# A nanobody against GTP pyrophosphokinase, edit by edit

The target, GTP pyrophosphokinase from Gammaproteobacteria: MYLFESLNQLIQNYLPEDQIKRLRQAYLVARDAHEGQTRSSGEPYITHPVAVACILAEMKLDYETLMAALLHDVIEDTPATYQDMEQLFGKSVAELVEGCRNLISSSSAIRKRRRPKTFAK

The starting nanobody, numbered sequentially along its chain: QWQLVESGGGLVQAGGSLRLSCTASGFTESIEHMGWYRQTAGNEREWVAFILSGGGTFYADSVKGRFTISRDNAKNTVYLQMNSLKPEDTAVYYCATTAWDDVDGRSWGQGTPVTVSS

This is the structural model for those sequences.
């Protein structure tokens, strides 16, 4: 089951402790926001964003990208807002999370389109 | 081994207020994350609010604007100020914290019952 320790084993060797602390906080936010949600397999929903973050950590991507992976479904699948993410994690992470949400919405062709600018830099 | 001690539950009329407290003991370092959850009979536990060590707060939509979470780091205590209470807020309220060295482990208090009468 993909929980934080799966991610922690991948990042301990390339991220400093202050960034790991931020990732831990992002995981805890996502876990609580998804509380009571399950995947079709019966696993807690939080295992999905953790699995995504682990794939990205194997590629050694930066900690803000990993935080966005942990949080990417929070705005779409919970009552959480962009302002909640900005308050908790700052503008850079909030924009990355919004960018992930907009890309998912564009793929589904059901949602209003919005193009994130931050990952272009 | 650390412990959580919850207090402040009770019976209150709709529109009233209660203040819940949760004190963590046995930690050698500051608490990273403390959260409040609630459960009614026959239902899944639902998340209510959390506070991070840096002071960031996050609330379930059903309690935004009515509940306020705060912390006293010197006492390792988290408070949940519950205002404008509704009968729907009736539940057993649990505090939980995540150990800094075992993020996937959550430790729970024994719960404090809150009853809001109409």
């Amino acid at each position: 089951m993909y929980l934080f320790e799966s991610l922690n084993q991948l990042i301990q060797n390339y991220l400093p402790e202050d960034q790991i602390k931020r990732l831990r906080q992002a995981y805890l936010v996502a876990r609580d926001a998804h509380e009571g949600q399950t995947r079709s397999s019966g696993e807690p929903y939080i295992t999905h964003p953790v699995a995504v973050a682990c794939i990205l950590a194997e590629m050694k991507l930066d900690y803000e990208t990993l935080m966005a992976a942990l949080l990417h479904d929070v705005i779409e699948d919970t009552p959480a807002t962009y302002q909640d993410m900005e308050q908790l994690f700052g503008k850079s992470v909030a924009e990355l999370v919004e960018g992930c949400r907009n890309l998912i919405s564009s793929s589904s062709a059901i949602r209003k389109r919005r193009r994130p600018k931050t990952f272009a830099k | 081994q650390w412990q959580l001690v919850e207090s402040g539950g009770g019976l209150v009329q709709a529109g009233g207020s209660l203040r819940l407290s949760c004190t963590a003991s046995g930690f050698t370092e500051s608490i990273e994350h403390m959260g409040w959850y609630r459960q009614t009979a026959g239902n899944e536990r639902e998340w209510v609010a959390f506070i991070l060590s840096g002071g960031g707060t996050f609330y379930a939509d059903s309690v935004k604007g009515r509940f306020t979470i705060s912390r006293d780091n010197a006492k390792n205590t988290v408070y949940l100020q519950m205002n404008s209470l509704k009968p729907e807020d009736t539940a057993v309220y649990y505090c939980a914290t995540t150990a800094w060295d075992d993020v996937d482990g959550r430790s729970w208090g024994q719960g404090t019952p809150v009853t809001v009468s109409s």

Every structure and outcome described here was computed, not measured.

## CDR2 and the surface around target Leu88

The first design carried p.Phe58Leu, at a CDR2 position whose ring lay against target Val29, Ala80, Asp84 and Leu88. In predicted binding, the variant had a large advantage over the start and became the working design. Leu58 still met target Asp84 and Leu88. A shorter reach thus did no harm, suggesting that a compact aliphatic side chain fitted better than a broad ring.

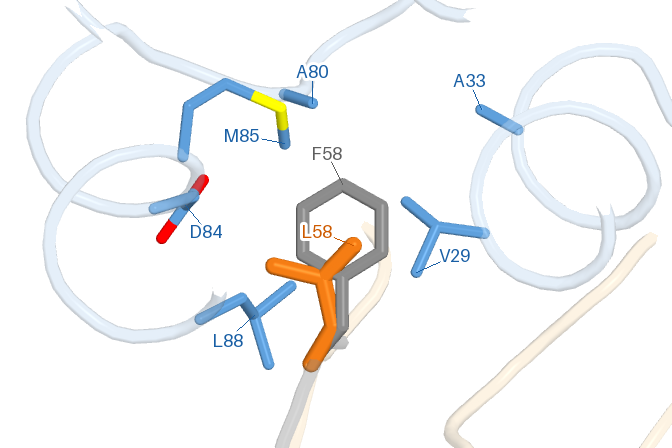
The p.Phe58Leu site, with the old side chain gray, the new one orange and target residues, including Val29, Asp84 and Leu88, blue. Only one of the repeated predictions is pictured each time, with dashes for its possible hydrogen bonds; the text counts only contacts that most of the models share.

The edit p.Phe50Met replaced another CDR2 ring, which touched target Val29, Asp32 and Leu88. The nanobody was now predicted to bind more readily, and the edit joined the working design. Met50 kept target Val29 and Asp32. Binder Thr57 gained a backbone hydrogen bond to target Gln87, while binder Tyr37 lost its packing against target Asp32. Flexible methionine may have settled more easily between nonpolar and charged neighbours.

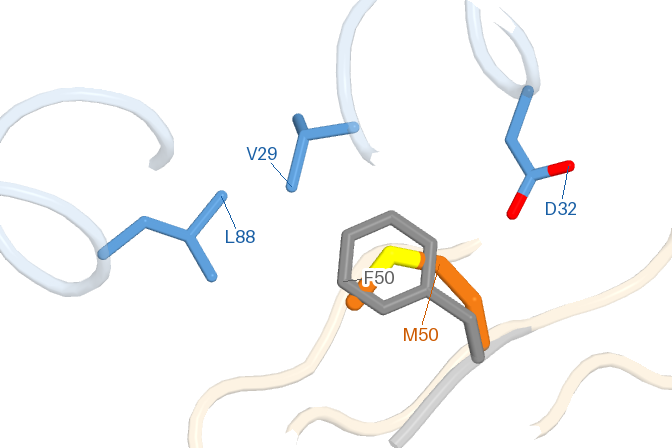
The p.Phe50Met site with target Val29, Asp32 and Leu88.

Next came p.Leu58Asp + p.Arg106Glu. In the working design, Leu58 touched target Ala80, Asp84 and Leu88, while Arg106 in CDR3 lay against target Arg31 and formed a salt bridge with Glu35. The modelled interaction was greatly weakened, and both edits were dropped. The binder could not be placed reliably. Adding acids near target Asp84 and Glu35 plausibly caused repulsion, though this design could not separate the two effects.

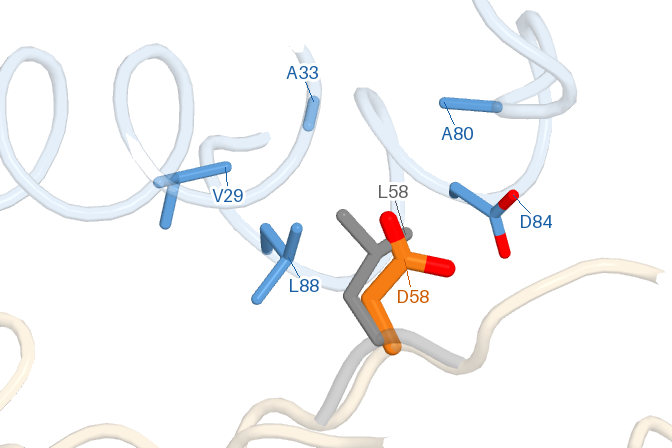
The p.Leu58Asp edit laid onto the earlier pose, near target Ala80, Asp84 and Leu88.

## CDR1 and the loop glycines

The edit p.Glu32Leu removed a CDR1 acid that formed a salt bridge with target Arg24. Modelled in the complex, the variant seemed a much weaker binder and was set aside. Leu32 touched target Lys21, Arg24, Gln25 and Leu28, but binder Met50 lost target Asp32, and binder Thr57 lost its hydrogen bond. Nonpolar contact apparently could not replace charge pairing on this basic patch.

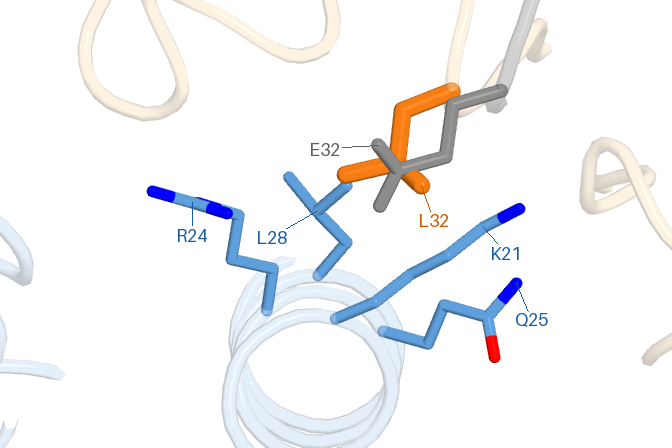
The p.Glu32Leu site with target Lys21, Arg24, Gln25 and Leu28.

In CDR2, p.Gly56Tyr added a ring where glycine only grazed target Gln87 and Leu88. With this edit, the complex was expected to be about as stable as before, so Gly56 stayed. Tyr56 rested against target Leu88, and binder Tyr37, Glu44 and Arg45 gained contacts with target Asp32, Gly36 and Glu35, respectively. Binder Met50 lost target Asp32 and binder Thr57 its hydrogen bond, so gains and losses may have cancelled.

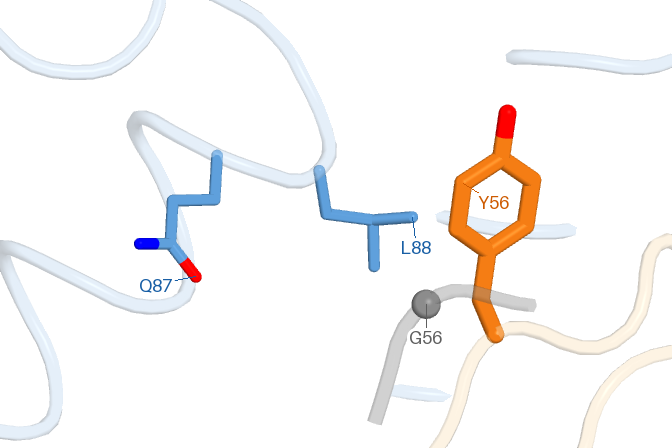
The p.Gly56Tyr site with target Gln87 and Leu88.

In CDR3, p.Gly105Phe replaced a glycine that brushed target Arg31. Predicted engagement was impaired, and the edit was not kept. The ring found no lasting partner on the target, and binder Thr57 lost its bond to target Gln87. Glycine may have allowed a loop shape that a side chain disfavoured.

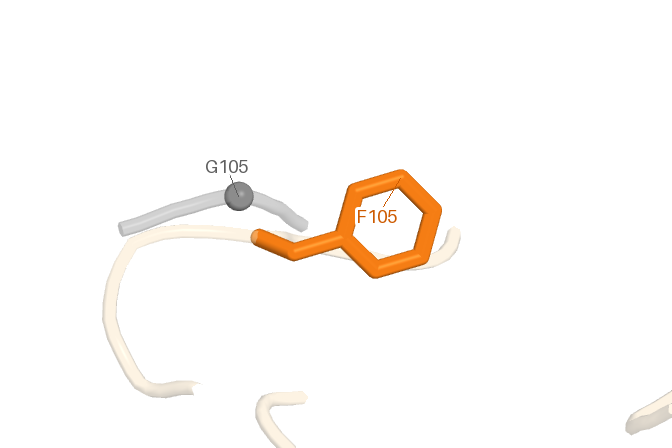
The p.Gly105Phe site, with no target residue near enough to draw.

The edit p.Glu32Phe put an aromatic ring in place of the acid paired with target Arg24. Here the working design held a large advantage in predicted binding. Phe32 reached target Lys21, Arg24, Gln25 and Leu28, and binder Thr57 again lost its hydrogen bond. Two differently shaped hydrophobic residues had fared alike, pointing to the missing charge as the cause.

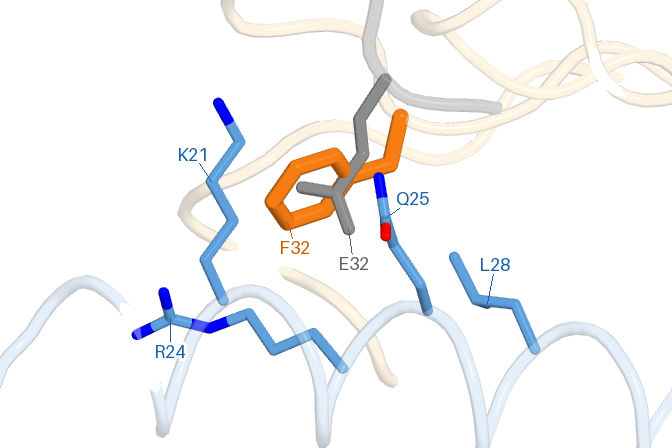
The p.Glu32Phe site with target Lys21, Arg24, Gln25 and Leu28.

One position along, p.His33Ile replaced a ring that lay against target Leu28 and hydrogen-bonded to target Asp32. The nanobody was now predicted to bind far less readily, so His33 stayed. Ile33 touched target Leu28 and Val29, but its side chain could offer no hydrogen bond. Binder Tyr37, Met50 and Arg106 gained contacts, while Trp47, Leu52 and Thr57 lost some. The target's Asp32 probably needed a polar partner here.

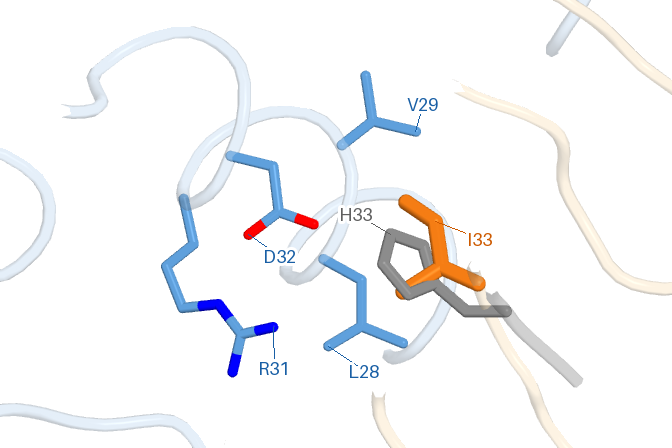
The p.His33Ile site with target Leu28, Val29, Arg31 and Asp32.

The edit p.Gly105Ala added just a methyl group to the glycine skimming target Arg31. In this variant the computed interaction was weakened, and glycine was retained. Ala105 made no persistent target contact, although binder Trp100 now touched target Arg24. The contacts did not explain the loss, but a penalty for both small and large side chains suggested a backbone preference for glycine.

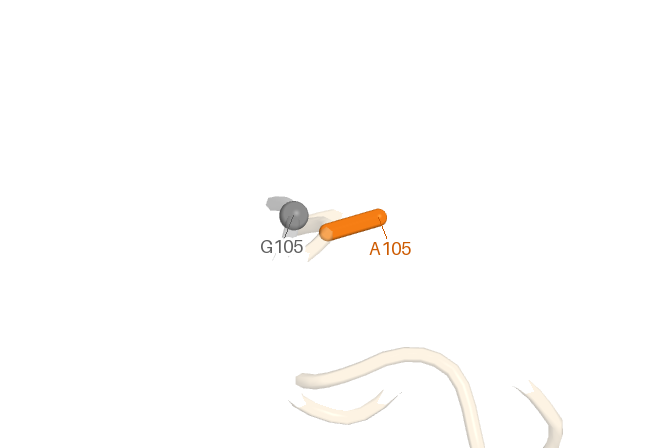
The p.Gly105Ala site, with no target residue near enough to draw.

## The target's acidic patch and N-terminus

The edit p.Leu58His introduced a polar ring where leucine met target Ala80, Asp84 and Leu88. As modelled, the variant appeared to be a much weaker binder and was dropped. The nanobody sat in a different pose, with His58 against target Glu35 and Pro79. Histidine presumably suited leucine's largely nonpolar site poorly.

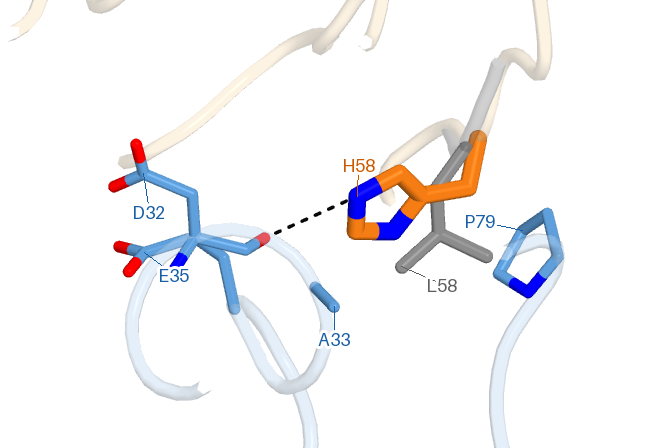
The p.Leu58His site with target Glu35 and Pro79, the earlier binder laid onto the new pose.

The next design combined p.Gly56His + p.Asp104Val. Gly56 lay at the fringe of target Gln87 and Leu88. Asp104 in CDR3 touched target Leu3 and Phe4, and hydrogen-bonded to Tyr27 and the backbone of Phe4 and Glu5. The complex was expected to be far less stable, and neither edit was kept. No dependable pose emerged. Aspartate is well suited to capping the start of a helix, as at target Phe4, and valine is not; this was a likely cause, although His56 could also have contributed.

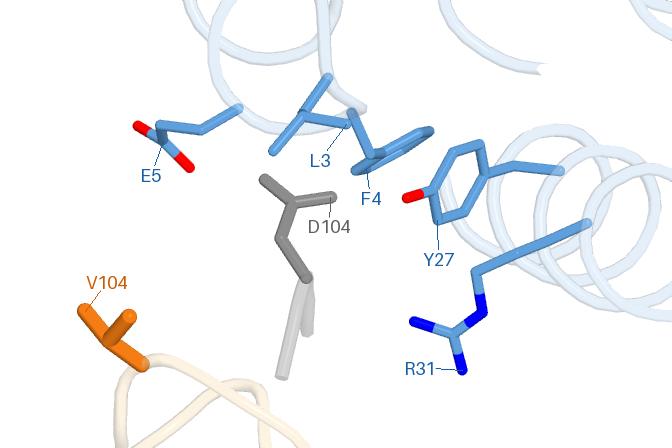
The p.Asp104Val edit laid onto the earlier pose, near target Leu3, Phe4, Glu5 and Tyr27.

On its own, p.Arg106Glu reversed the charge that lay beside target Arg31 and paired with Glu35. Engagement was predicted to be impaired, so Arg106 remained. Glu106 held no stable target contact, and binder Asp104 lost its packing against target Phe4, although binder Leu52 and Ser53 gained contacts. The lost salt bridge probably outweighed any relief from like-charge repulsion. The milder effect than with p.Leu58Asp + p.Arg106Glu implied that Asp58 had added harm of its own.

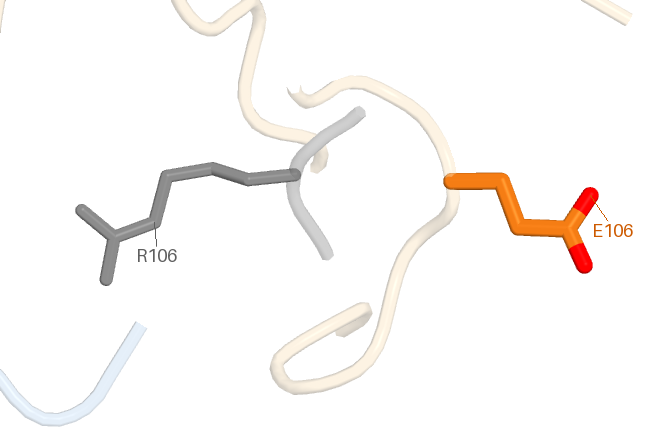
The p.Arg106Glu site, the earlier binder laid onto the new pose, with no target residue near enough to draw.

The edit p.Met50Lys placed a positive charge where methionine touched target Val29 and Asp32. Predicted binding favoured the working design by a wide margin. The variant had no trustworthy placement, so its contacts could not be read. Despite the nearby acid, burying a charge beside target Val29 may have cost too much.

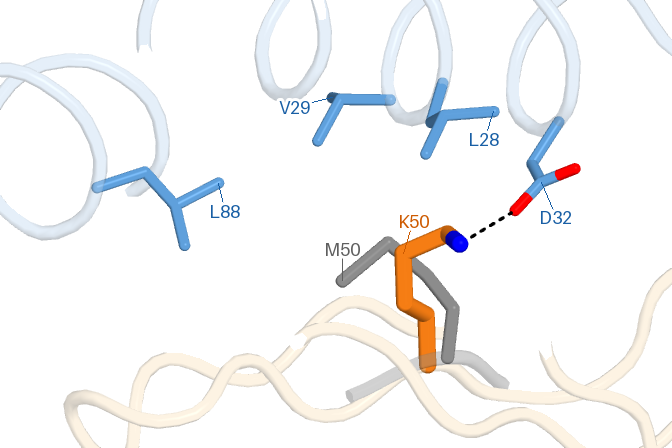
The p.Met50Lys site with target Leu28, Val29, Asp32 and Leu88.

With p.Arg106Tyr, a neutral ring replaced the arginine contacting target Arg31 and Glu35. The nanobody was predicted to bind less readily, and the edit was left out. Tyr106 leaned on target Arg31 and hydrogen-bonded to both Arg31 and Asp32. These bonds seemingly did not make up for the salt bridge to target Glu35, which both replacements at this position had lost.

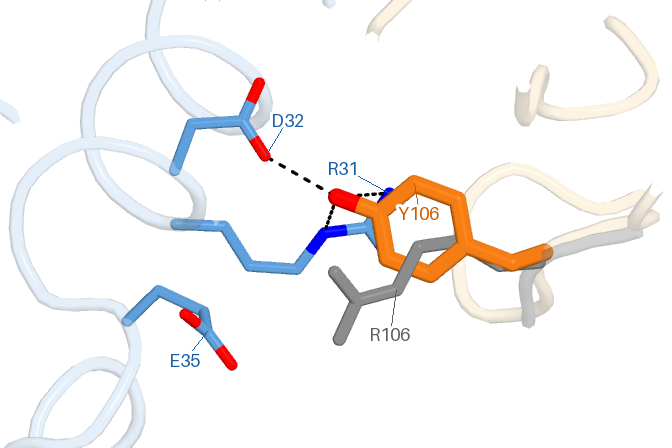
The p.Arg106Tyr site with target Arg31, Asp32 and Glu35.

## The helix face around target Leu28

In p.His33Tyr + p.Trp100Glu, the original histidine touched target Leu28 and hydrogen-bonded to Asp32, while the CDR3 tryptophan had no consistent target contact. The modelled interaction was strengthened, and both edits entered the working design. Tyr33 kept histidine's contacts and also pressed against target Asp32, whereas Glu100 only grazed target Arg24. Binder Trp47 and Lys64 gained hydrogen bonds to target Asp32 and the Pro79 backbone, respectively, and binder Leu58 traded target Ala80 for Ala33. A larger hydrogen-bonding ring, an acid near a basic patch, or both could have helped.

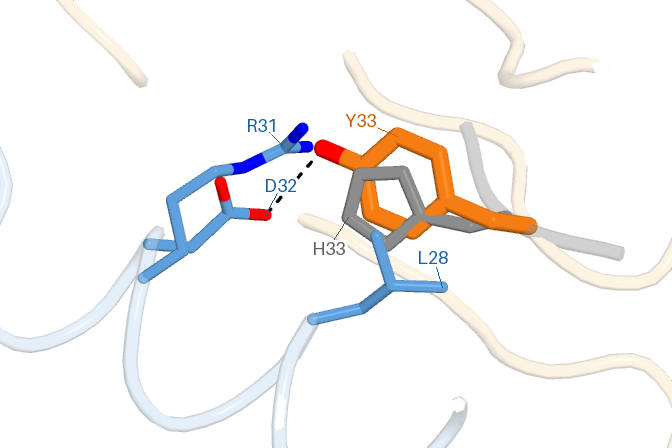
The p.His33Tyr site with target Leu28, Arg31 and Asp32.

The pair p.Leu52Phe + p.Val103Ser changed a CDR2 leucine resting on target Gln25 and a CDR3 valine nestled among target Phe4, Arg24, Tyr27 and Leu28. In the model, this variant seemed a far weaker binder, and it was discarded. Its position on the target was uncertain. Serine may have left a hydrophobic hollow unfilled, or phenylalanine may have crowded target Gln25; neither edit was tested alone.

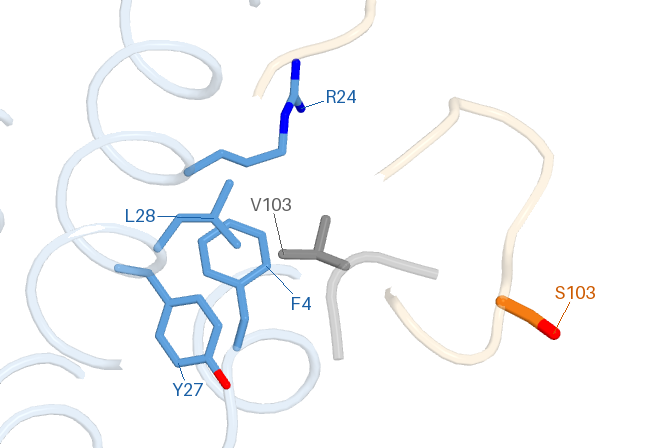
The p.Val103Ser edit laid onto the earlier pose, near target Phe4, Arg24, Tyr27 and Leu28.

## The interface as a whole

The best design carried p.His33Tyr + p.Phe50Met + p.Phe58Leu + p.Trp100Glu and was predicted to bind far better than the start.

Its sequence: QWQLVESGGGLVQAGGSLRLSCTASGFTESIEYMGWYRQTAGNEREWVAMILSGGGTLYADSVKGRFTISRDNAKNTVYLQMNSLKPEDTAVYYCATTAEDDVDGRSWGQGTPVTVSS

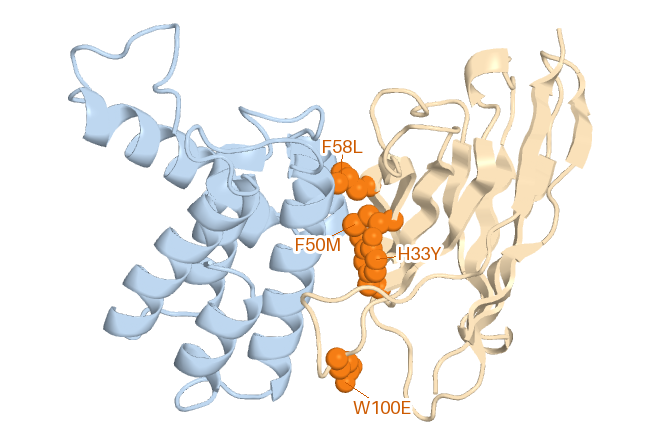
The final complex, with the target pale blue, the binder pale orange and the side chains that differ from the start as orange spheres.

The predictions favoured nonpolar, nonaromatic side chains at two CDR2 positions: leucine at 58, beside target Ala33 and Asp84, and methionine at 50, over target Val29. Around target Asp32 they favoured hydrogen-bond donors, supplied by binder Tyr33 alongside framework Tyr37 and Trp47. They also favoured complementary charges, with binder Glu32 facing target Lys21 or Arg24, and binder Arg106 facing target Glu35. In CDR3, glycine was preferred at 105. Binder Val103 and Asp104 provided hydrophobic contact and hydrogen bonds around target Phe4 and Tyr27, though their importance, like any benefit of Glu100, rested on paired edits.

The predictions argued against hydrophobic replacements for binder Glu32, loss of the hydrogen bond at 33, lysine at 50, polar or charged residues at 58, added bulk at 105 and loss of the positive charge at 106. Touching more of the target did not compensate for giving up a well-placed salt bridge or hydrogen bond.